Q: How can a small protein grip a site that is part greasy helix and part polar strand and loop? That is the problem posed by the EC65 protein from Colletotrichum, here faced with an 82-residue minibinder.

Target sequence: MKLSLLATIAAVAIASTEACAKYKTCWCERSNFMYEGRLQDNIPWDEDTVKACVDPGTVGYYGQNFKECHRYKKSFFAFIPSKAINNCDWTKKCQSVGATTGYCREKI

Starting binder: SMAEPKKIFARLIALAAKADSPEENRRVIRMNRRFLRRLERMQRELKRRNPDGGARNKDNQMAESIKRLKMGAKLTIIVLQQ

Folding the sequences together gives this model.
């Protein structure tokens, strides 16, 4: 019946979801501050990244001119997931050390 | 925020539920196609803001929500075409 199909479509399409995923490399950013009269957004913040990047993450330079946190351990077994950085956890960690948000790249 | 696109889609669903003629069906289909084009523009802007394929947590939530709304609009069109 048309109505039951439409109700199902609406419920699925509108439902809230947490869109967390795993990434190899992340950093912390600061936004919404003034510097030399200009509003700054999405600025990588090395001090925050260093504080947020706890073991087993490794802080360093992984292709950018700012510091990143790297964590990746490939699993040899299909039933054991590869280890990496959850972007939702990363964002919370960045916020806990004073950053506005986290940014992650290299999705697995 | 995705609140406005979700409200627009809810209204499109309500219009689809009320549509009771081939002409009404075609009108609501056109509205869903226009909404799809809006969602595609939003996806392109989101991709422009994150050119290295990375994401902030809010951007991941937005990207997933857009994908779901696009699927919803496409499925609504299919229902109205039957």
């Amino acid at each position: 019946m048309k109505l039951s199909l439409l109700a199902t479509i609406a419920a699925v399409a509108i439902a809230s979801t947490e869109a967390c995923a795993k990434y190899k490399t992340c950093w912390c950013e600061r936004s919404n501050f003034m510097y030399e009269g200009r509003l700054q957004d999405n600025i990588p913040w090395d001090e925050d990244t260093v504080k947020a990047c706890v073991d087993p993450g490794t802080v360093g330079y992984y292709g950018q001119n700012f510091k990143e946190c790297h964590r990746y351990k490939k699993s040899f077994f299909a039933f054991i997931p590869s280890k990496a950085i959850n972007n939702c956890d990363w964002t919370k960690k960045c916020q806990s050390v004073g950053a506005t948000t986290g940014y992650c790249r290299e999705k697995i | 925020s995705m609140a406005e696109p979700k409200k627009i889609f809810a209204r499109l669903i309500a219009l689809a539920a009320k549509a009771d003629s081939p002409e009404e069906n075609r009108r609501v289909i056109r509205m869903n196609r226009r909404f799809l084009r809006r969602l595609e523009r939003m996806q392109r802007e989101l991709k422009r803001r994150n050119p290295d394929g990375g994401a902030r947590n809010k951007d991941n939530q937005m990207a997933e929500s857009i994908k779901r709304l696009k699927m919803g609009a496409k499925l609504t069109i299919i229902v109205l075409q039957q």

A: It has to cover hydrocarbon in one place and satisfy polar groups in another. At the start, the binder's first and third helices lie against the target helix running through Leu6, Ile9, Ala13 and Ile14, while a binder loop meets the target's strand residues Glu29, Tyr103 and Cys104. Every structure here, and every gain, loss or lack of change, is a computed estimate rather than a measurement.

Q: What does R68N do in the first round?

A: It is predicted to be deleterious. Arg68, in the binder's third helix, rests against the target's Ala13 and Thr17, and with asparagine the complex cannot be modelled reliably. The shorter side chain may lack the reach to cover them.

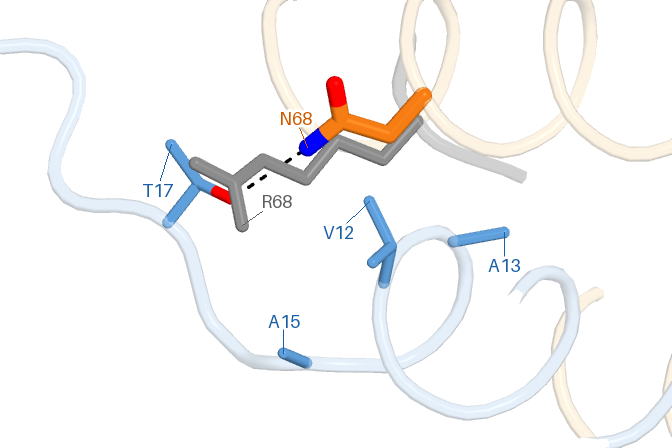
R68N is shown near the target's Val12, Ala13, Ala15 and Thr17, with the old side chain gray, the new one orange and target residues blue. Only one of the repeated predictions is pictured each time, with dashes for its possible hydrogen bonds; the discussion ignores those that don't recur across predictions.

Q: And A10L, in the binder's first helix?

A: The prediction is neutral. Ala10 only grazes the target's Ile14, whereas leucine packs against it. Meanwhile the binder's Phe9 trades contact with the target's Ile9 for the target's Ala10. The added packing brings no net gain, so the starting design remains the current lead.

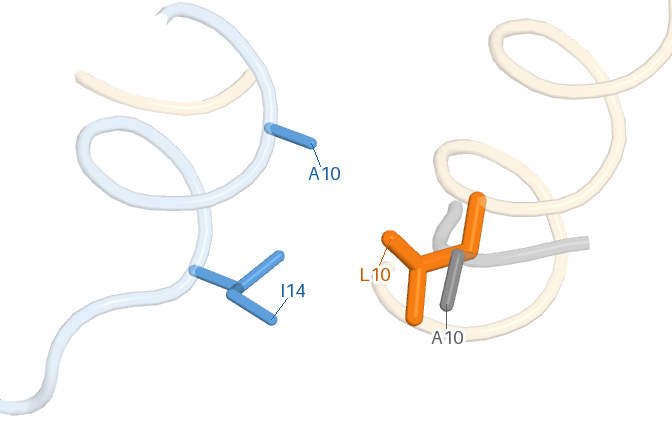
A10L is shown beside the target's Ala10 and Ile14.

Q: What about F9K, next door?

A: That is predicted to be strongly deleterious. The binder's Phe9 covers the target's Ile9, Ala13 and Ile14, and lysine leaves no dependable binding arrangement. A charged, flexible chain is probably a poor replacement for a ring on this nonpolar patch.

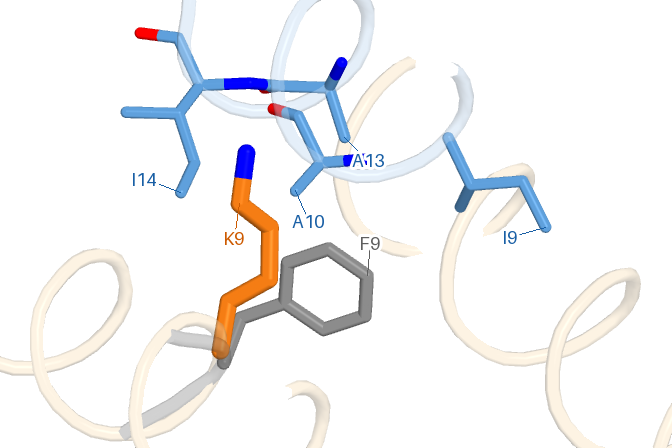
F9K is overlaid on the earlier pose, with the target's Ile9, Ala10, Ala13 and Ile14.

Q: How does A55L fare in the binder's loop?

A: It is predicted to be deleterious. Ala55 makes a backbone-to-backbone hydrogen bond with the target's Cys104, and the leucine variant's placement is uncertain. A bulky side chain may crowd a spot where the main chains must come close.

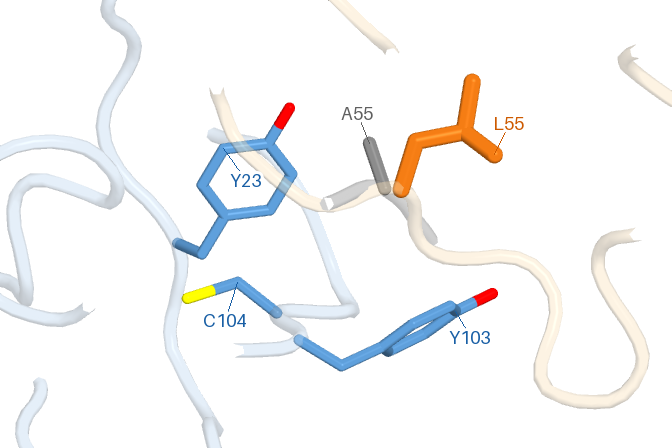
A55L is overlaid on the earlier pose, with the target's Tyr23, Tyr103 and Cys104.

Q: And A55G at the same position?

A: This substitution is predicted to be beneficial and joins the current lead. Glycine keeps the backbone bond to the target's Cys104, although the binder's Asn60 and Glu64 stop packing against the target's Ala19. The contacts don't explain the gain, but shedding the side chain may let the loop settle more comfortably.

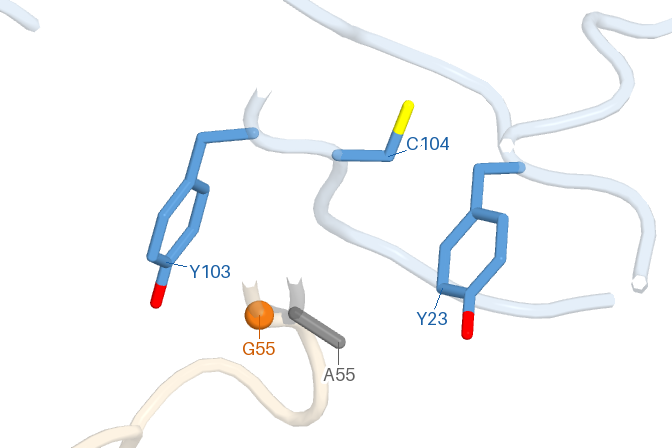
A55G is shown with the target's Tyr23, Tyr103 and Cys104.

Q: What follows from D52M, in the same loop?

A: A strongly deleterious effect is predicted. The binder's Asp52 hydrogen-bonds to the target's Tyr103, and with methionine no convincing complex emerges. Methionine is a poor hydrogen-bond partner, and the aspartate may also help shape the loop.

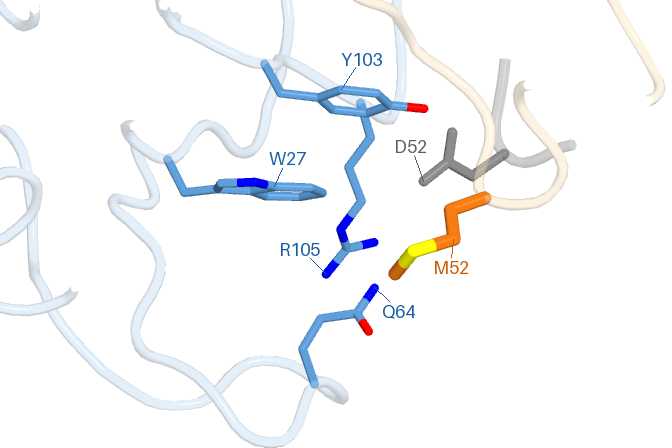
D52M is overlaid on the earlier pose, with the target's Trp27, Gln64, Tyr103 and Arg105.

Q: What happens with F9Y?

A: It is predicted to be strongly deleterious. The ring still meets the target's Ala13 and Ile14 but exchanges Ile9 for Ala10, and the binder's Ile13 loses the target's Leu6. A similar exchange is harmless in A10L, so the likelier trouble is fitting a polar hydroxyl into nonpolar surroundings.

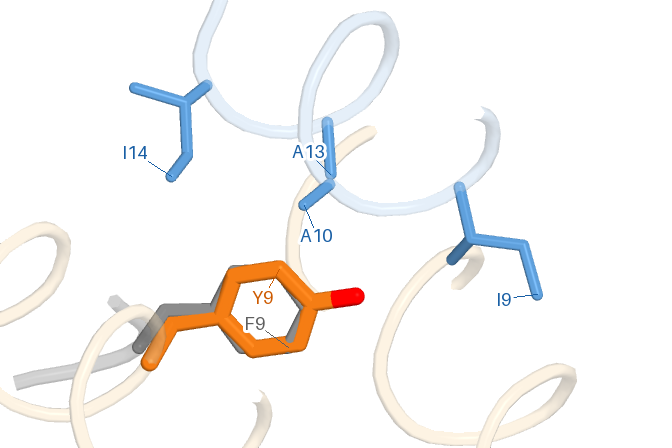
F9Y is shown among the target's Ile9, Ala10, Ala13 and Ile14.

Q: And F9L?

A: Strongly deleterious, according to the prediction. Of the target residues under phenylalanine, leucine retains only Ile14. The binder's Lys6, Asn50 and Gly55 also lose their hydrogen bonds to the target's Ile14, Tyr103 and Cys104, respectively. Being hydrophobic seems insufficient here: the ring's size and shape may seat the whole binder.

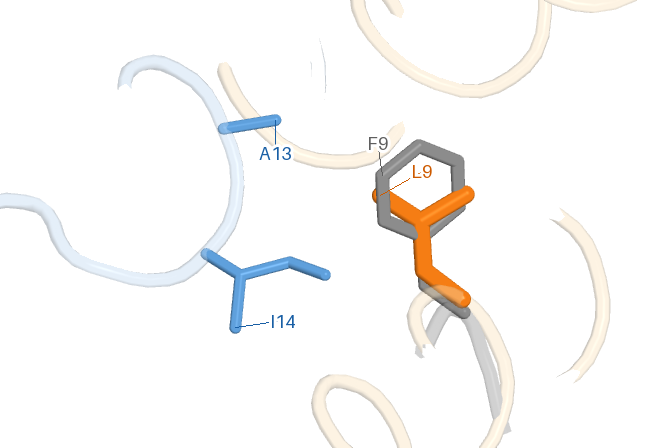
F9L is shown by the target's Ala13 and Ile14, with the old binder overlaid on the new pose.

Q: What does M71L do in the binder's third helix?

A: It is predicted to be beneficial, so the current lead now carries A55G+M71L. Neither residue makes lasting contact with the target, which leaves the gain unexplained by the interface. Leucine is less flexible and suits helices, so it might steady the binder itself.

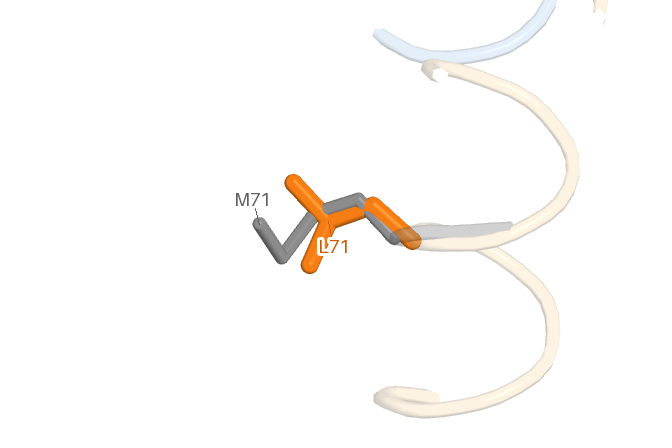
M71L is shown with no target residue close enough to draw.

Q: How about L75T, a turn further along?

A: The predicted effect is strongly deleterious. The binder's Leu75 packs against the target's Ile9, and the threonine variant has no trustworthy pose. Threonine is shorter, more polar and less at home in a helix, any of which could undermine that contact.

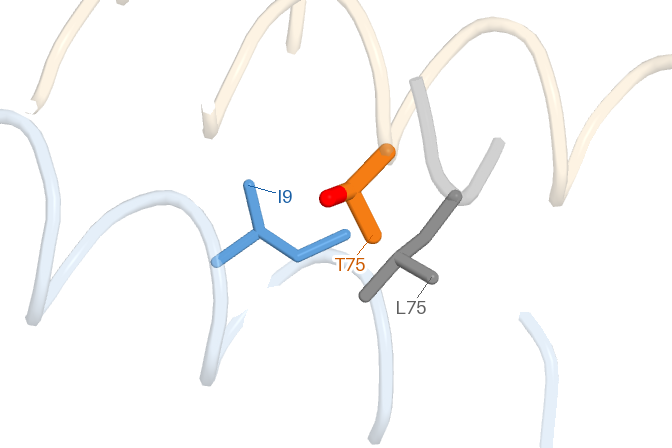
L75T is shown beside the target's Ile9.

Q: What comes of V79I?

A: It is predicted to be neutral and is not kept. At this position in the binder's third helix, valine and isoleucine both contact the target's Leu5 and Leu6. The extra carbon appears to fit without adding anything.

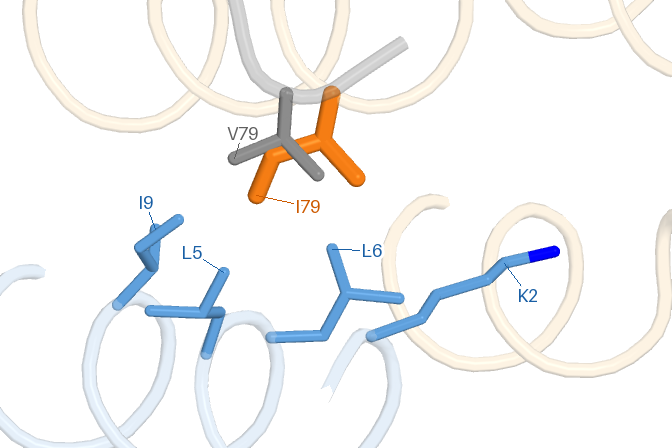
V79I is shown with the target's Lys2, Leu5, Leu6 and Ile9.

Q: Back in the binder's loop, what about R56Y?

A: That round is predicted to be strongly deleterious. Arg56 forms a salt bridge with the target's Glu29, hydrogen-bonds to Asn42 and lies against Asn42, Thr101 and Tyr103. Tyrosine instead meets the target's Trp27 and Arg105, and the binder shifts. Its Asn57 gains contacts with the target's Tyr23 and Cys104, but its Asp52 loses the target's Tyr103 and its Phe9 loses the target's Ile9. Arginine's charge and reach probably hold the loop in register.

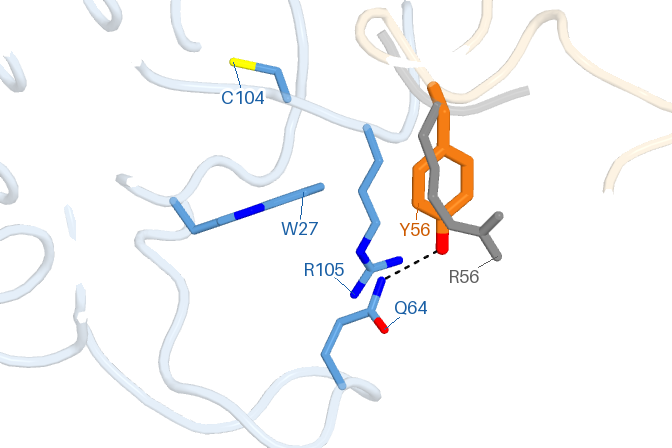
R56Y is shown with the target's Trp27, Gln64, Cys104 and Arg105, the old binder overlaid on the new pose.

Q: And F9D?

A: The prediction is strongly deleterious. Phenylalanine's cover over the target's Ile9, Ala13 and Ile14 gives way to a complex that cannot be placed with confidence. Aspartate is both small and charged, which likely makes it ill-suited to that patch.

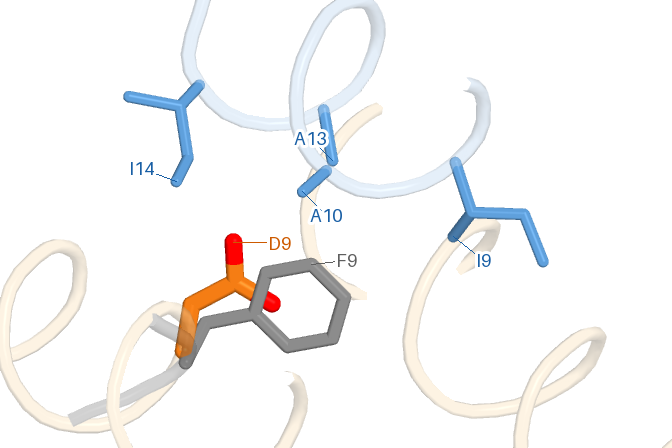
F9D is overlaid on the earlier pose, with the target's Ile9, Ala10, Ala13 and Ile14.

Q: What does G55A do to the current lead?

A: Restoring alanine is predicted to be strongly deleterious. The backbone bond to the target's Cys104 survives, and the binder's Asn57 and Asn60 gain packing against the target's Cys88 and Ala19. However, the binder's Asn57 loses its hydrogen bond to the target's Thr91, and its Asp52 stops packing against the target's Tyr103. Even a methyl group seems to disturb the loop's fit.

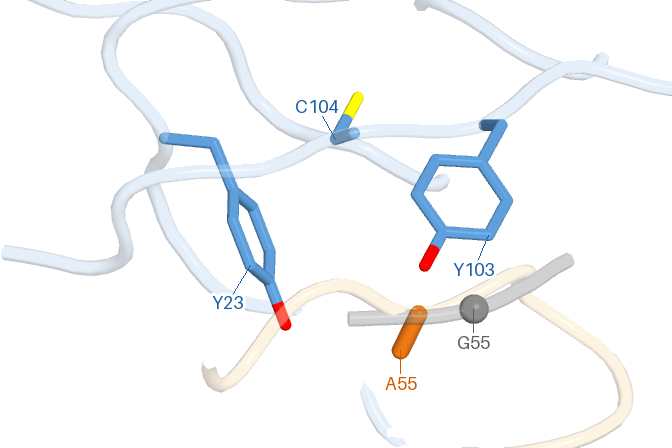
G55A is shown with the target's Tyr23, Tyr103 and Cys104.

Q: What about R44E, in the binder's second helix?

A: The charge reversal is predicted to be neutral and is left out. Neither side chain steadily touches the target, which probably explains the tolerance. The binder's Asp52 loses its packing against the target's Tyr103 at no evident cost.

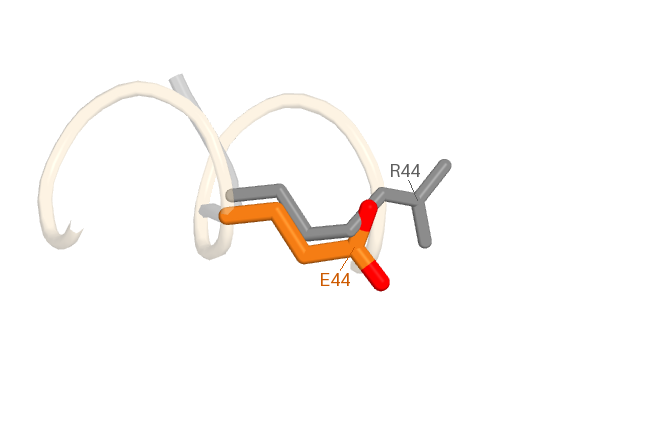
R44E is shown with no target residue within drawing range.

Q: And M31A, in that same helix?

A: Neutral is the prediction, so the current lead stands. Neither methionine nor alanine keeps contact with the target, and the larger side chain appears dispensable.

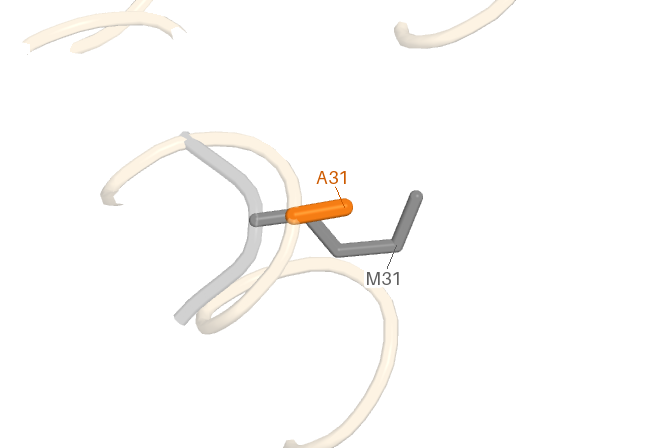
M31A is shown without target residues, none being near enough.

Q: How does I13Q turn out?

A: It is predicted to be strongly deleterious. In the current lead, Ile13 of the binder's first helix nestles against the target's Leu6, Ile9 and Ala10. Glutamine yields no reliable pose, plausibly because its amide finds no partner on that hydrocarbon surface.

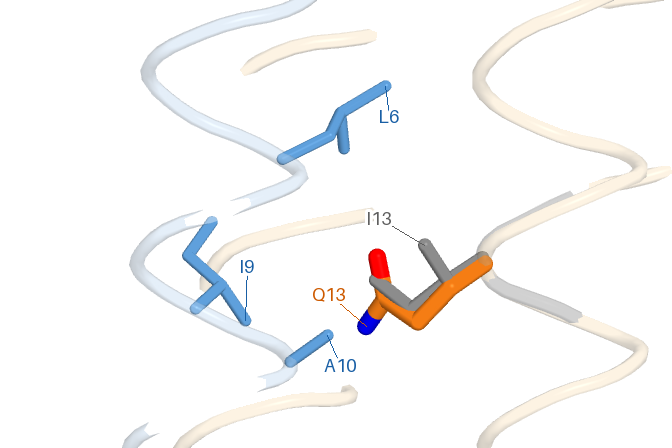
I13Q is overlaid on the earlier pose, with the target's Leu6, Ile9 and Ala10.

Q: And S65L, in the binder's third helix?

A: It is predicted to be beneficial and enters the current lead. Serine just brushes the target's Thr17, and leucine just brushes Ala13. The binder's Gln61 gains packing against the target's Glu18, while its Lys6 loses the hydrogen bond to the target's Ile14, and its Phe9 and Asp52 stop packing against the target's Ile9 and Tyr103. These changes don't clearly explain the gain, though leucine may firm up the helix.

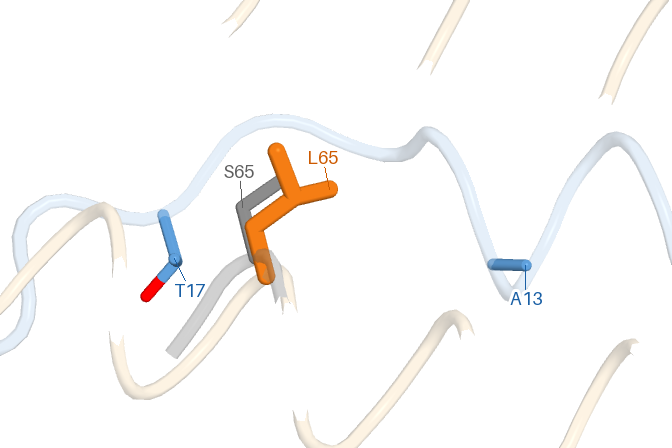
S65L is shown near the target's Ala13 and Thr17.

Q: Which design comes out best overall?

A: The one carrying A55G+S65L+M71L, which is predicted to be far better than the start and has a confidently modelled interface.

Final binder: SMAEPKKIFARLIALAAKADSPEENRRVIRMNRRFLRRLERMQRELKRRNPDGGGRNKDNQMAELIKRLKLGAKLTIIVLQQ

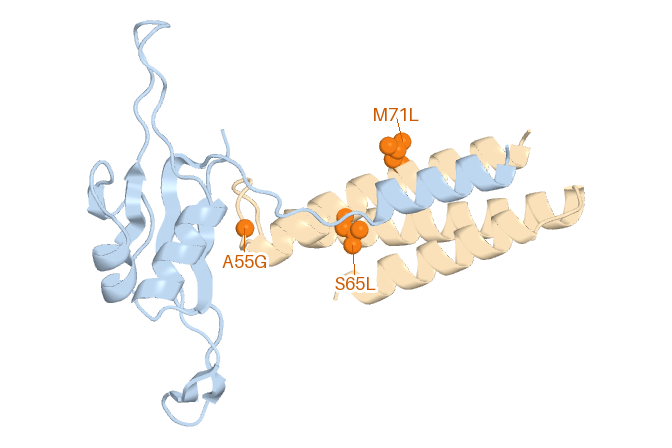
The final complex shows the target in pale blue and the binder in pale orange, with side chains that differ from the start as orange spheres.

Q: So what does this target want from a binder?

A: On the target's nonpolar helix, the predictions favor well-fitted hydrophobic side chains: the binder's Phe9 over the target's Ala13 and Ile14, its Ile13 against Ala10, and its Leu75 against Ile9. Valine or isoleucine serves at binder position 79, and the long Arg68 is preferred over asparagine beside the target's Ala13 and Thr17.

On the polar side, they favor the binder's Gly55 for the backbone bond to the target's Cys104, and its Arg56 for the target's Glu29 and Asn42. Aspartate is preferred to methionine at binder position 52, though it ends up against the target's Arg105. The binder's Asn50, Asn57 and Asn60 supply further hydrogen bonds, but none is tested by substitution. Leucine is favored at binder positions 65 and 71 despite little or no direct contact.

The predictions argue against polar groups at binder positions 9, 13 and 75, against swapping the ring at 9 for leucine, against adding a side chain at 55, and against trading the charge at 56 for an aromatic ring.